# A nanobody against the Holliday junction resolvase RuvC: a study in recognition

How does a small binding domain hold a surface that is charged in one patch, aromatic in the next and lined with exposed backbone in between? Each patch asks for a different chemistry, and one poorly chosen side chain may disturb its neighbors. The target here is a viral RuvC, an enzyme that cuts the four-way DNA junctions formed during recombination. The binder is a nanobody, a single antibody domain that makes contact mainly through three loops, CDR1, CDR2 and CDR3.

Nothing here was measured in a laboratory: the structures are computed, and each effect is judged by a structure prediction model's score for the interface.

Target sequence: MKLISVDQSTSHCAVIFWQDDKPVDKKLIRTGSTHSKTKSKNVNYFPIITQQIDFVCDKLCEYVEEFQPEYFVLESPAMGAFGDAKATLLTLFRAINETLVEKTYLTKYQISSYTPTSVKAFARDYLPEEERLVNNKKRKMEKKDMVRACELTEYGFLEGLTLTTGKADYADAYFIGLKFIKDKQ

Starting nanobody sequence: QVQLVESGGGLVQAGGSLRLSCAASGRITSLYTMGWFRQAPGKEREFVAAIRLINGRTYYADSVKGRFTISRDNAKNTVYLQMNSLKPEDTAVYYCAASTSGFPRKSTSPVEYWGQGTQVTVSS

Residues are numbered sequentially along each chain as shown. On the target, the site combines the acids E65, E70 and E102, the lysines K2, K103 and K108, and the aromatic rings of Y71, Y105 and Y109. The loop from T104 to T107 adds backbone groups that can hydrogen-bond. Each substitution below is made in the parent sequence, meaning the best design so far.

## 1. P110Y

P110 lies late in CDR3 of the nanobody. The substitution replaces a compact, rigid proline with a large aromatic tyrosine. The starting design has no reliable predicted pose, so the proline's contacts are unknown.

Predicted affinity decreases, and the parent sequence stays as it was. The mutant has no reliable pose either, so contacts cannot explain the loss.

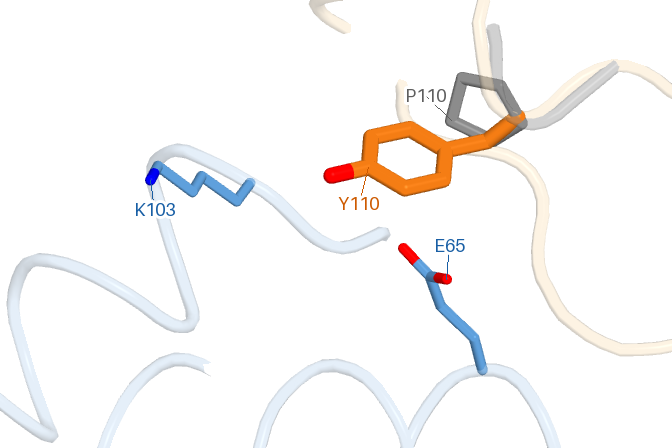
P110Y in the nanobody, with the old binder laid onto the new pose: old side chain gray, new one orange, target residues E65 and K103 blue. Each close-up shows one of several predicted models, with close polar atoms joined by dashes; the text goes by what most predictions agree on, which may be fewer bonds.

## 2. K106D

K106 is also in CDR3. The substitution exchanges a positive side chain for a shorter, negative one. Its earlier contacts are again unknown.

The mutant is predicted to stabilize the complex by a large margin, and D106 joins the parent sequence. A dependable pose now appears, in which D106 forms a salt bridge with the target's K2. The likely reason is charge: aspartate attracts K2, whereas a lysine would tend to repel it.

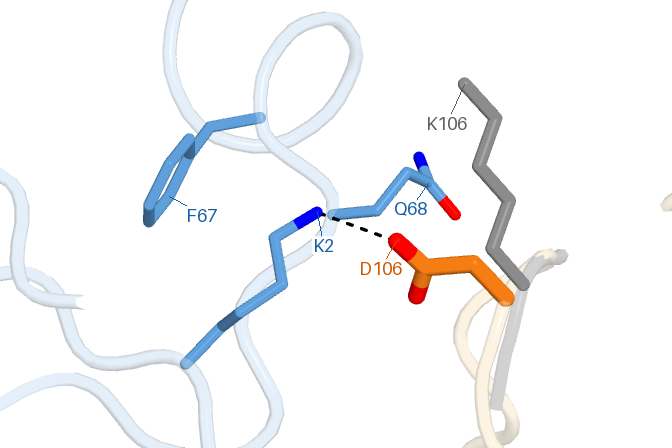
K106D in the nanobody, shown with target residues K2, F67 and Q68.

## 3. R52Y

R52 sits in CDR2. Its side chain hydrogen-bonds to the target backbone at V101, T104, Y105 and L106. Tyrosine trades the long, charged side chain for an aromatic ring.

By the score the two are about equal, so the parent sequence keeps R52. In the mutant those hydrogen bonds give way to packing of Y52 against T107. The new aromatic contact may roughly compensate for the lost polar ones.

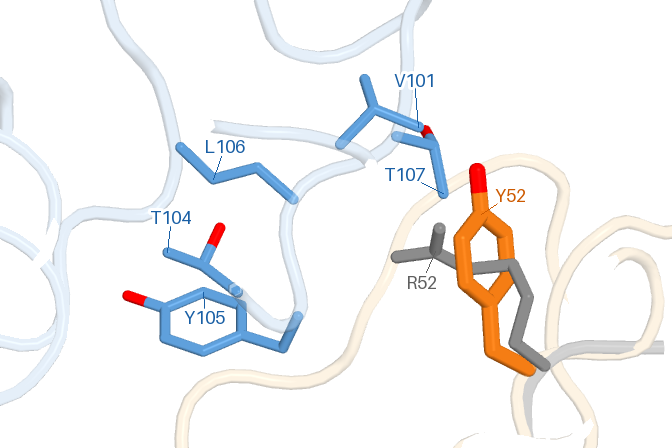
R52Y in the nanobody, shown with target residues V101, T104, Y105, L106 and T107.

## 4. T100Y + R105L

This mutant changes two CDR3 positions at once. T100 hydrogen-bonds through its own backbone to T107 of the target and packs against Y109. R105 forms a salt bridge with E65, while its backbone hydrogen-bonds to Q68, which it also packs against. The substitutions enlarge the first side chain and remove the charge from the second.

The pair is far inferior by the score and is not kept. No trustworthy pose remains. Leucine cannot pair with E65 as arginine does, which may contribute, but the two effects cannot be separated here.

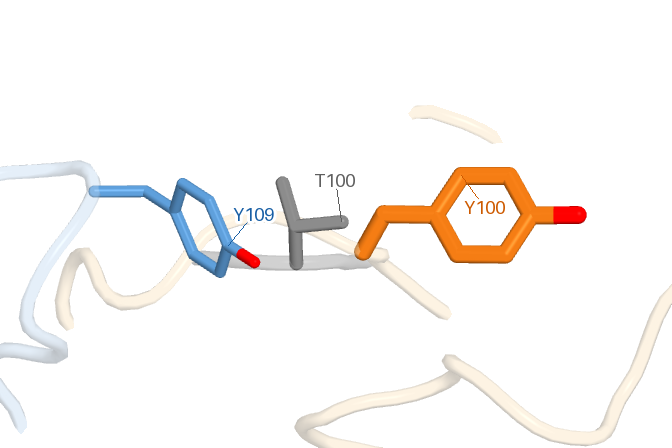
T100Y in the nanobody, with the variant laid onto the parent's pose, beside target residue Y109.

## 5. F103P

F103, in the middle of CDR3, makes only slight contact with the target's Y105. The substitution replaces its aromatic ring with the smaller, rigid ring of proline.

Predicted affinity falls sharply, and F103 stays. The mutant's placement on the target is uncertain, so no new contacts can be described. Losing a large aromatic side chain may matter, although the slight contact with Y105 does not account for so large an effect.

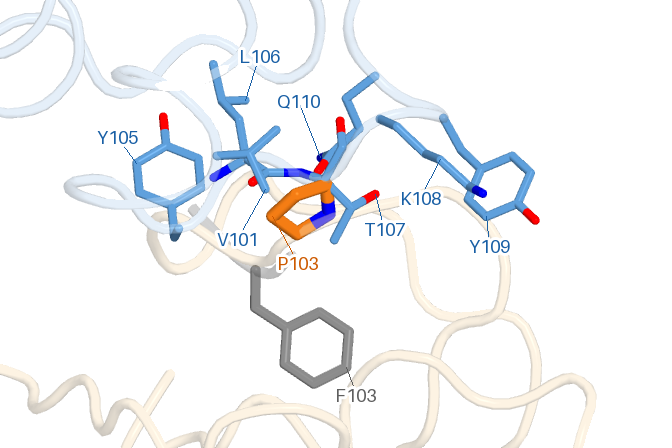
F103P in the nanobody, with the variant laid onto the parent's pose, near target residues V101, Y105, L106, T107, K108, Y109 and Q110.

## 6. S107F

S107 is a small, polar CDR3 residue that just reaches E70 of the target. Phenylalanine puts a bulky, nonpolar ring in its place.

This substitution is predicted to destabilize the complex severely, so the parent sequence is unchanged. The model no longer finds a pose it can support. A large hydrophobic group is probably a poor match for a position beside a charged glutamate.

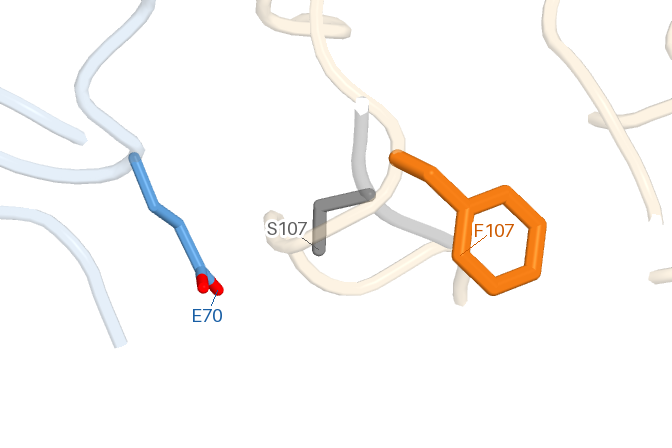
S107F in the nanobody, with the variant laid onto the parent's pose, beside target residue E70.

## 7. S101L

S101, near the start of CDR3, packs against Q110 of the target. Leucine is larger and nonpolar.

The mutant is superior by the score, and L101 enters the parent sequence. L101 packs against both Y109 and Q110. Elsewhere, the binder's R57 loses its side-chain hydrogen bond to the backbone of K103. The gain plausibly reflects the extra nonpolar surface that leucine offers to the ring of Y109.

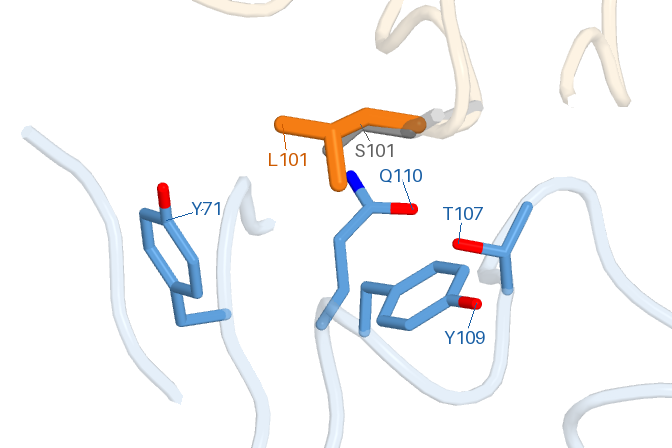
S101L in the nanobody, shown with target residues Y71, T107, Y109 and Q110.

## 8. F103R

The next mutant returns to F103 in CDR3, still in slight contact with the target's Y105. Here the aromatic side chain becomes a long, positively charged one.

Predicted affinity drops by a large margin, and the substitution is set aside. Once more the pose is lost. Arginine is long but not aromatic, so the result fits the idea that this position needs its ring, though the modelled contacts do not show why.

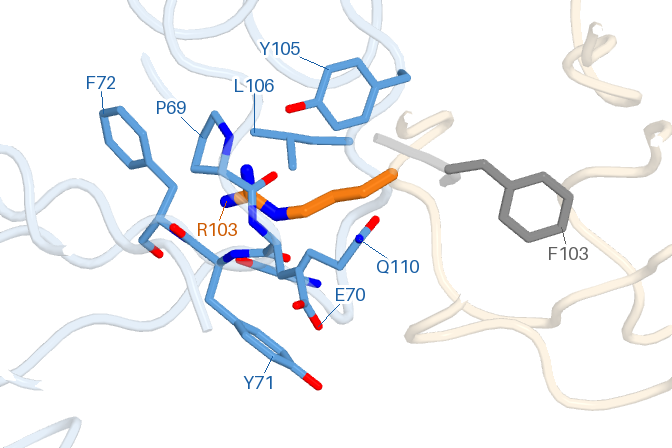
F103R in the nanobody, with the variant laid onto the parent's pose, near target residues P69, E70, Y71, F72, Y105, L106 and Q110.

## 9. L101I

L101 packs against Y109 and Q110 of the target. Isoleucine has the same atoms and similar hydrophobicity, but its side chain branches closer to the backbone.

The change is predicted to weaken binding greatly, and L101 remains. The mutant gives no dependable pose. Since size and polarity hardly differ, the shape of the side chain is the likeliest cause.

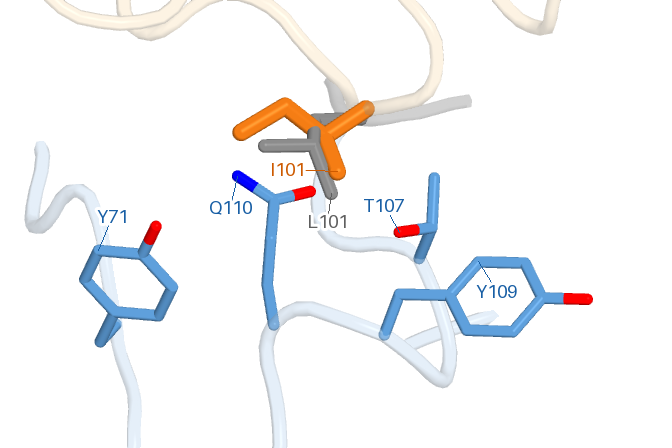
L101I in the nanobody, shown with target residues Y71, T107, Y109 and Q110.

## 10. L31D

L31 is in CDR1 and has no steady contact with the target. The substitution turns a nonpolar side chain into a negatively charged one.

Predicted affinity increases, and D31 is carried forward. D31 hydrogen-bonds to Y109 and packs against it, while the neighboring binder residue Y32 gives up its packing on T107. A polar side chain that can bond to the tyrosine probably suits this spot better than leucine.

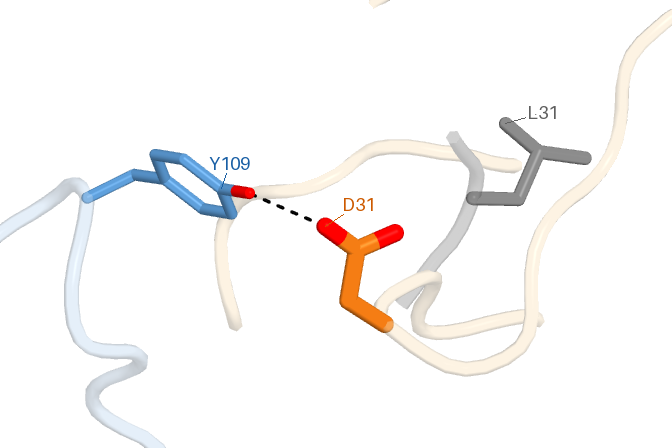
L31D in the nanobody, with the old binder laid onto the new pose, beside target residue Y109.

## 11. Y59L

Y59, in CDR2, hydrogen-bonds through its side chain to the backbone of T104 and packs against T104 and Y105. Leucine keeps a nonpolar side chain but removes both the ring and the hydroxyl group.

The mutant is far inferior by the score, so Y59 stays. The whole pose shifts: L59 packs against Q68 and Y105, and D31 loses its contacts with Y109. R52 and N55 pick up some new contacts, but these evidently do not compensate. Loss of the aromatic ring is a plausible cause.

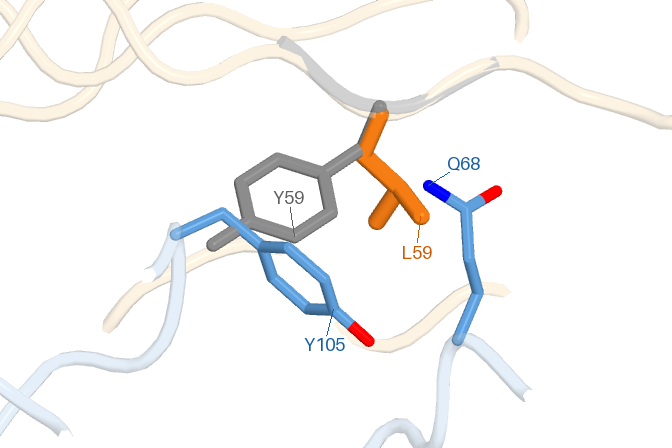
Y59L in the nanobody, with the old binder laid onto the new pose, beside target residues Q68 and Y105.

## 12. F103N + R105I

Two CDR3 residues change together. F103 still touches Y105 only lightly. R105 binds E65 through a salt bridge and a side-chain hydrogen bond to its backbone; it also packs against Q68 and hydrogen-bonds to it through its own backbone. The substitutions bring in a small polar residue and a nonpolar one.

The combination is predicted to destabilize the complex strongly, and neither change is kept. No firm pose survives. Isoleucine lacks the charge that pairs with E65, but the loss cannot be divided between the two positions.

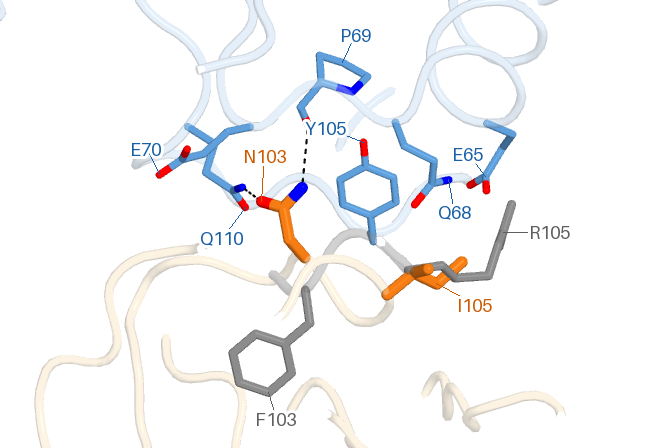
F103N and R105I in the nanobody, shown with target residues E65, Q68, P69, E70, Y105 and Q110.

## 13. G102D

G102 has no side chain. From CDR3, its backbone hydrogen-bonds to Q110 of the target. Aspartate adds both bulk and negative charge.

Predicted affinity collapses, and the glycine is retained. The mutant cannot be placed with confidence. There may simply be little room for a side chain at this point in the loop.

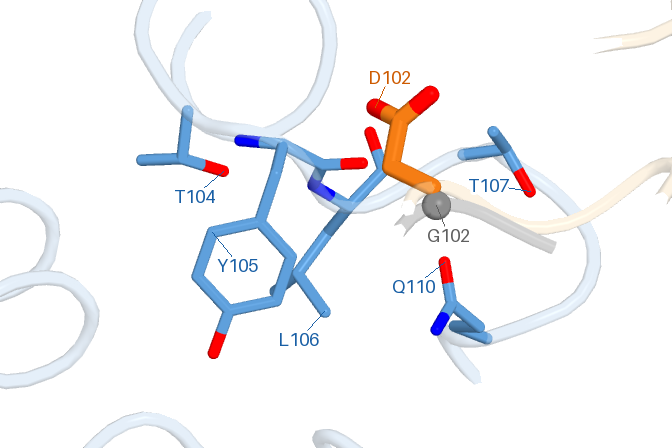
G102D in the nanobody, with the variant laid onto the parent's pose, near target residues T104, Y105, L106, T107 and Q110.

## 14. L101I, with D31 in place

The leucine-to-isoleucine substitution in CDR3 is tried again, now in a parent sequence that carries D31. As before, L101 packs against Y109 and Q110.

The mutant is again much inferior by the score, and L101 is kept. This time a pose is found, and I101 packs against the same two residues. R52, however, loses its hydrogen bond to the backbone of T104. The different branching may fit less well, but the listed contacts only partly explain so large a drop.

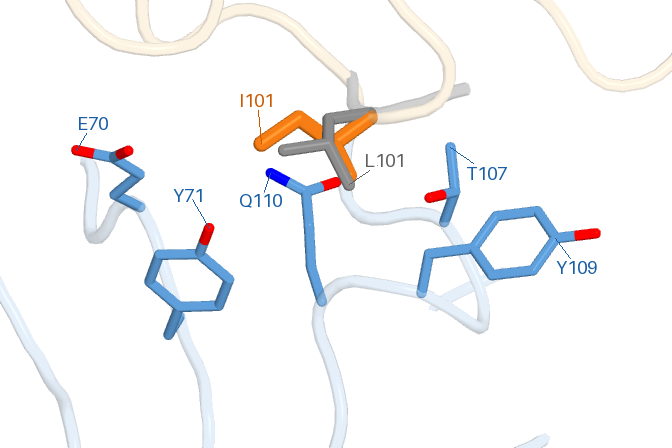
L101I in the nanobody carrying D31, shown with target residues E70, Y71, T107, Y109 and Q110.

## 15. R52K + Y59F

Both substitutions fall in CDR2, and both are conservative. The side chain of R52 hydrogen-bonds to the backbone of V101, T104, Y105 and L106, and packs against T107. Y59 hydrogen-bonds to the backbone of T104 and packs against T104 and Y105. Lysine keeps the positive charge; phenylalanine keeps the ring but not the hydroxyl.

Together they are predicted to stabilize the complex, and both enter the parent sequence. K52 still reaches the backbone of V101, T104 and L106, and now packs against Y105. F59 keeps its packing but loses the hydrogen bond. Preserved charge and aromaticity may explain why the changes are tolerated; the source of the gain is unclear, and neither can be credited alone.

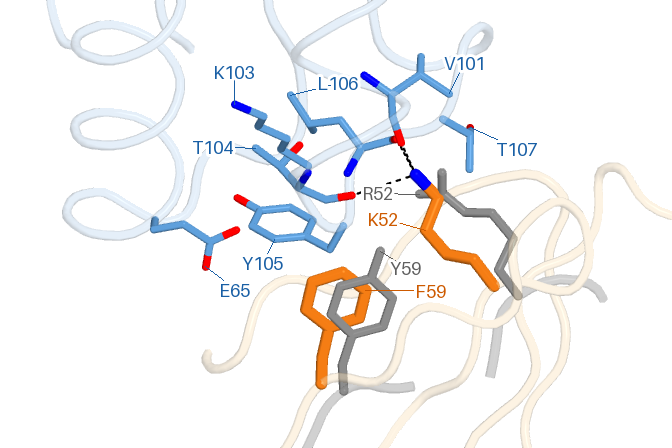
R52K and Y59F in the nanobody, shown with target residues E65, V101, K103, T104, Y105, L106 and T107.

## 16. P110N

P110, near the end of CDR3, now has a visible role: it packs against E70 of the target. Asparagine is polar and more flexible.

Predicted affinity decreases, and P110 stays. N110 still packs against E70, and two other binder residues gain contacts with it, P104 by packing and S107 by a hydrogen bond. The contacts therefore do not explain the loss; proline's rigidity may help the loop hold its shape.

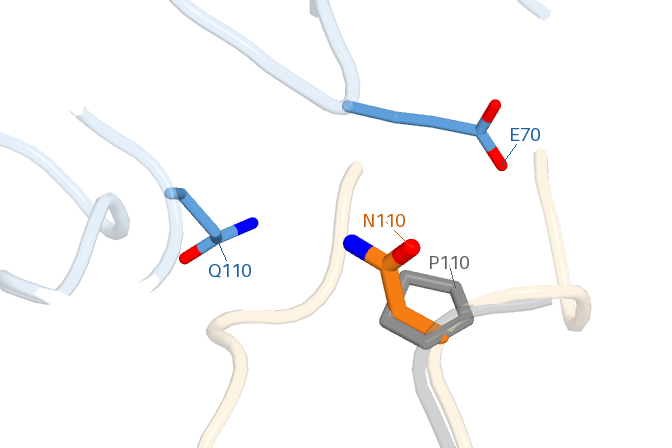
P110N in the nanobody, shown with target residues E70 and Q110.

## The final design

The best design is the parent sequence left after the last trial. It differs from the start by L31D, R52K, Y59F, S101L and K106D, and its predicted affinity is far higher.

Final nanobody sequence: QVQLVESGGGLVQAGGSLRLSCAASGRITSDYTMGWFRQAPGKEREFVAAIKLINGRTFYADSVKGRFTISRDNAKNTVYLQMNSLKPEDTAVYYCAASTLGFPRDSTSPVEYWGQGTQVTVSS

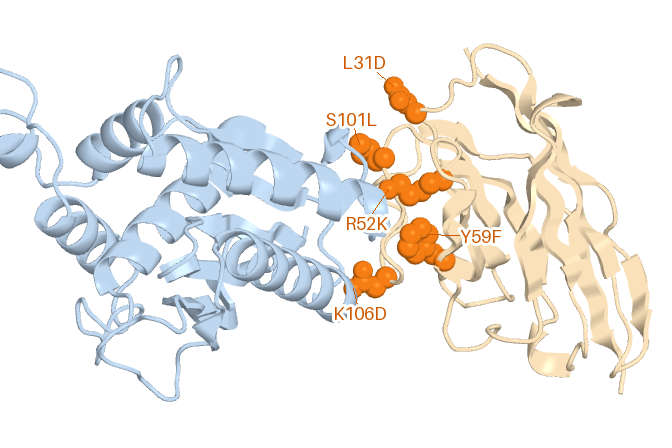
The whole final complex, with the target pale blue, the nanobody pale orange and the side chains that differ from the start shown as orange spheres.

## What this target wants from a binder

The predictions favor a negative side chain at binder position 106, where aspartate meets the target's K2. Around Y109, they favor aspartate at 31 and leucine at 101. Isoleucine at 101 fares badly in two backgrounds, so hydrophobicity alone is not enough there.

CDR2 covers the loop from T104 to T107. Position 52 is forgiving: arginine and tyrosine score about equally, and lysine does well alongside F59. Position 59 appears to want an aromatic ring, since leucine is strongly disfavored, while phenylalanine is accepted together with K52.

In CDR3, the predictions favor keeping G102 free of a side chain, F103 aromatic, S107 small and P110 as proline. R105 is best kept for its contacts with E65 and Q68, and T100 for those with T107 and Y109, but both were changed only in pairs, so their separate importance remains uncertain. What to avoid is bulk at 102 or 107, loss of the ring at 103 or 59, and the assumption that a preserved contact means preserved affinity.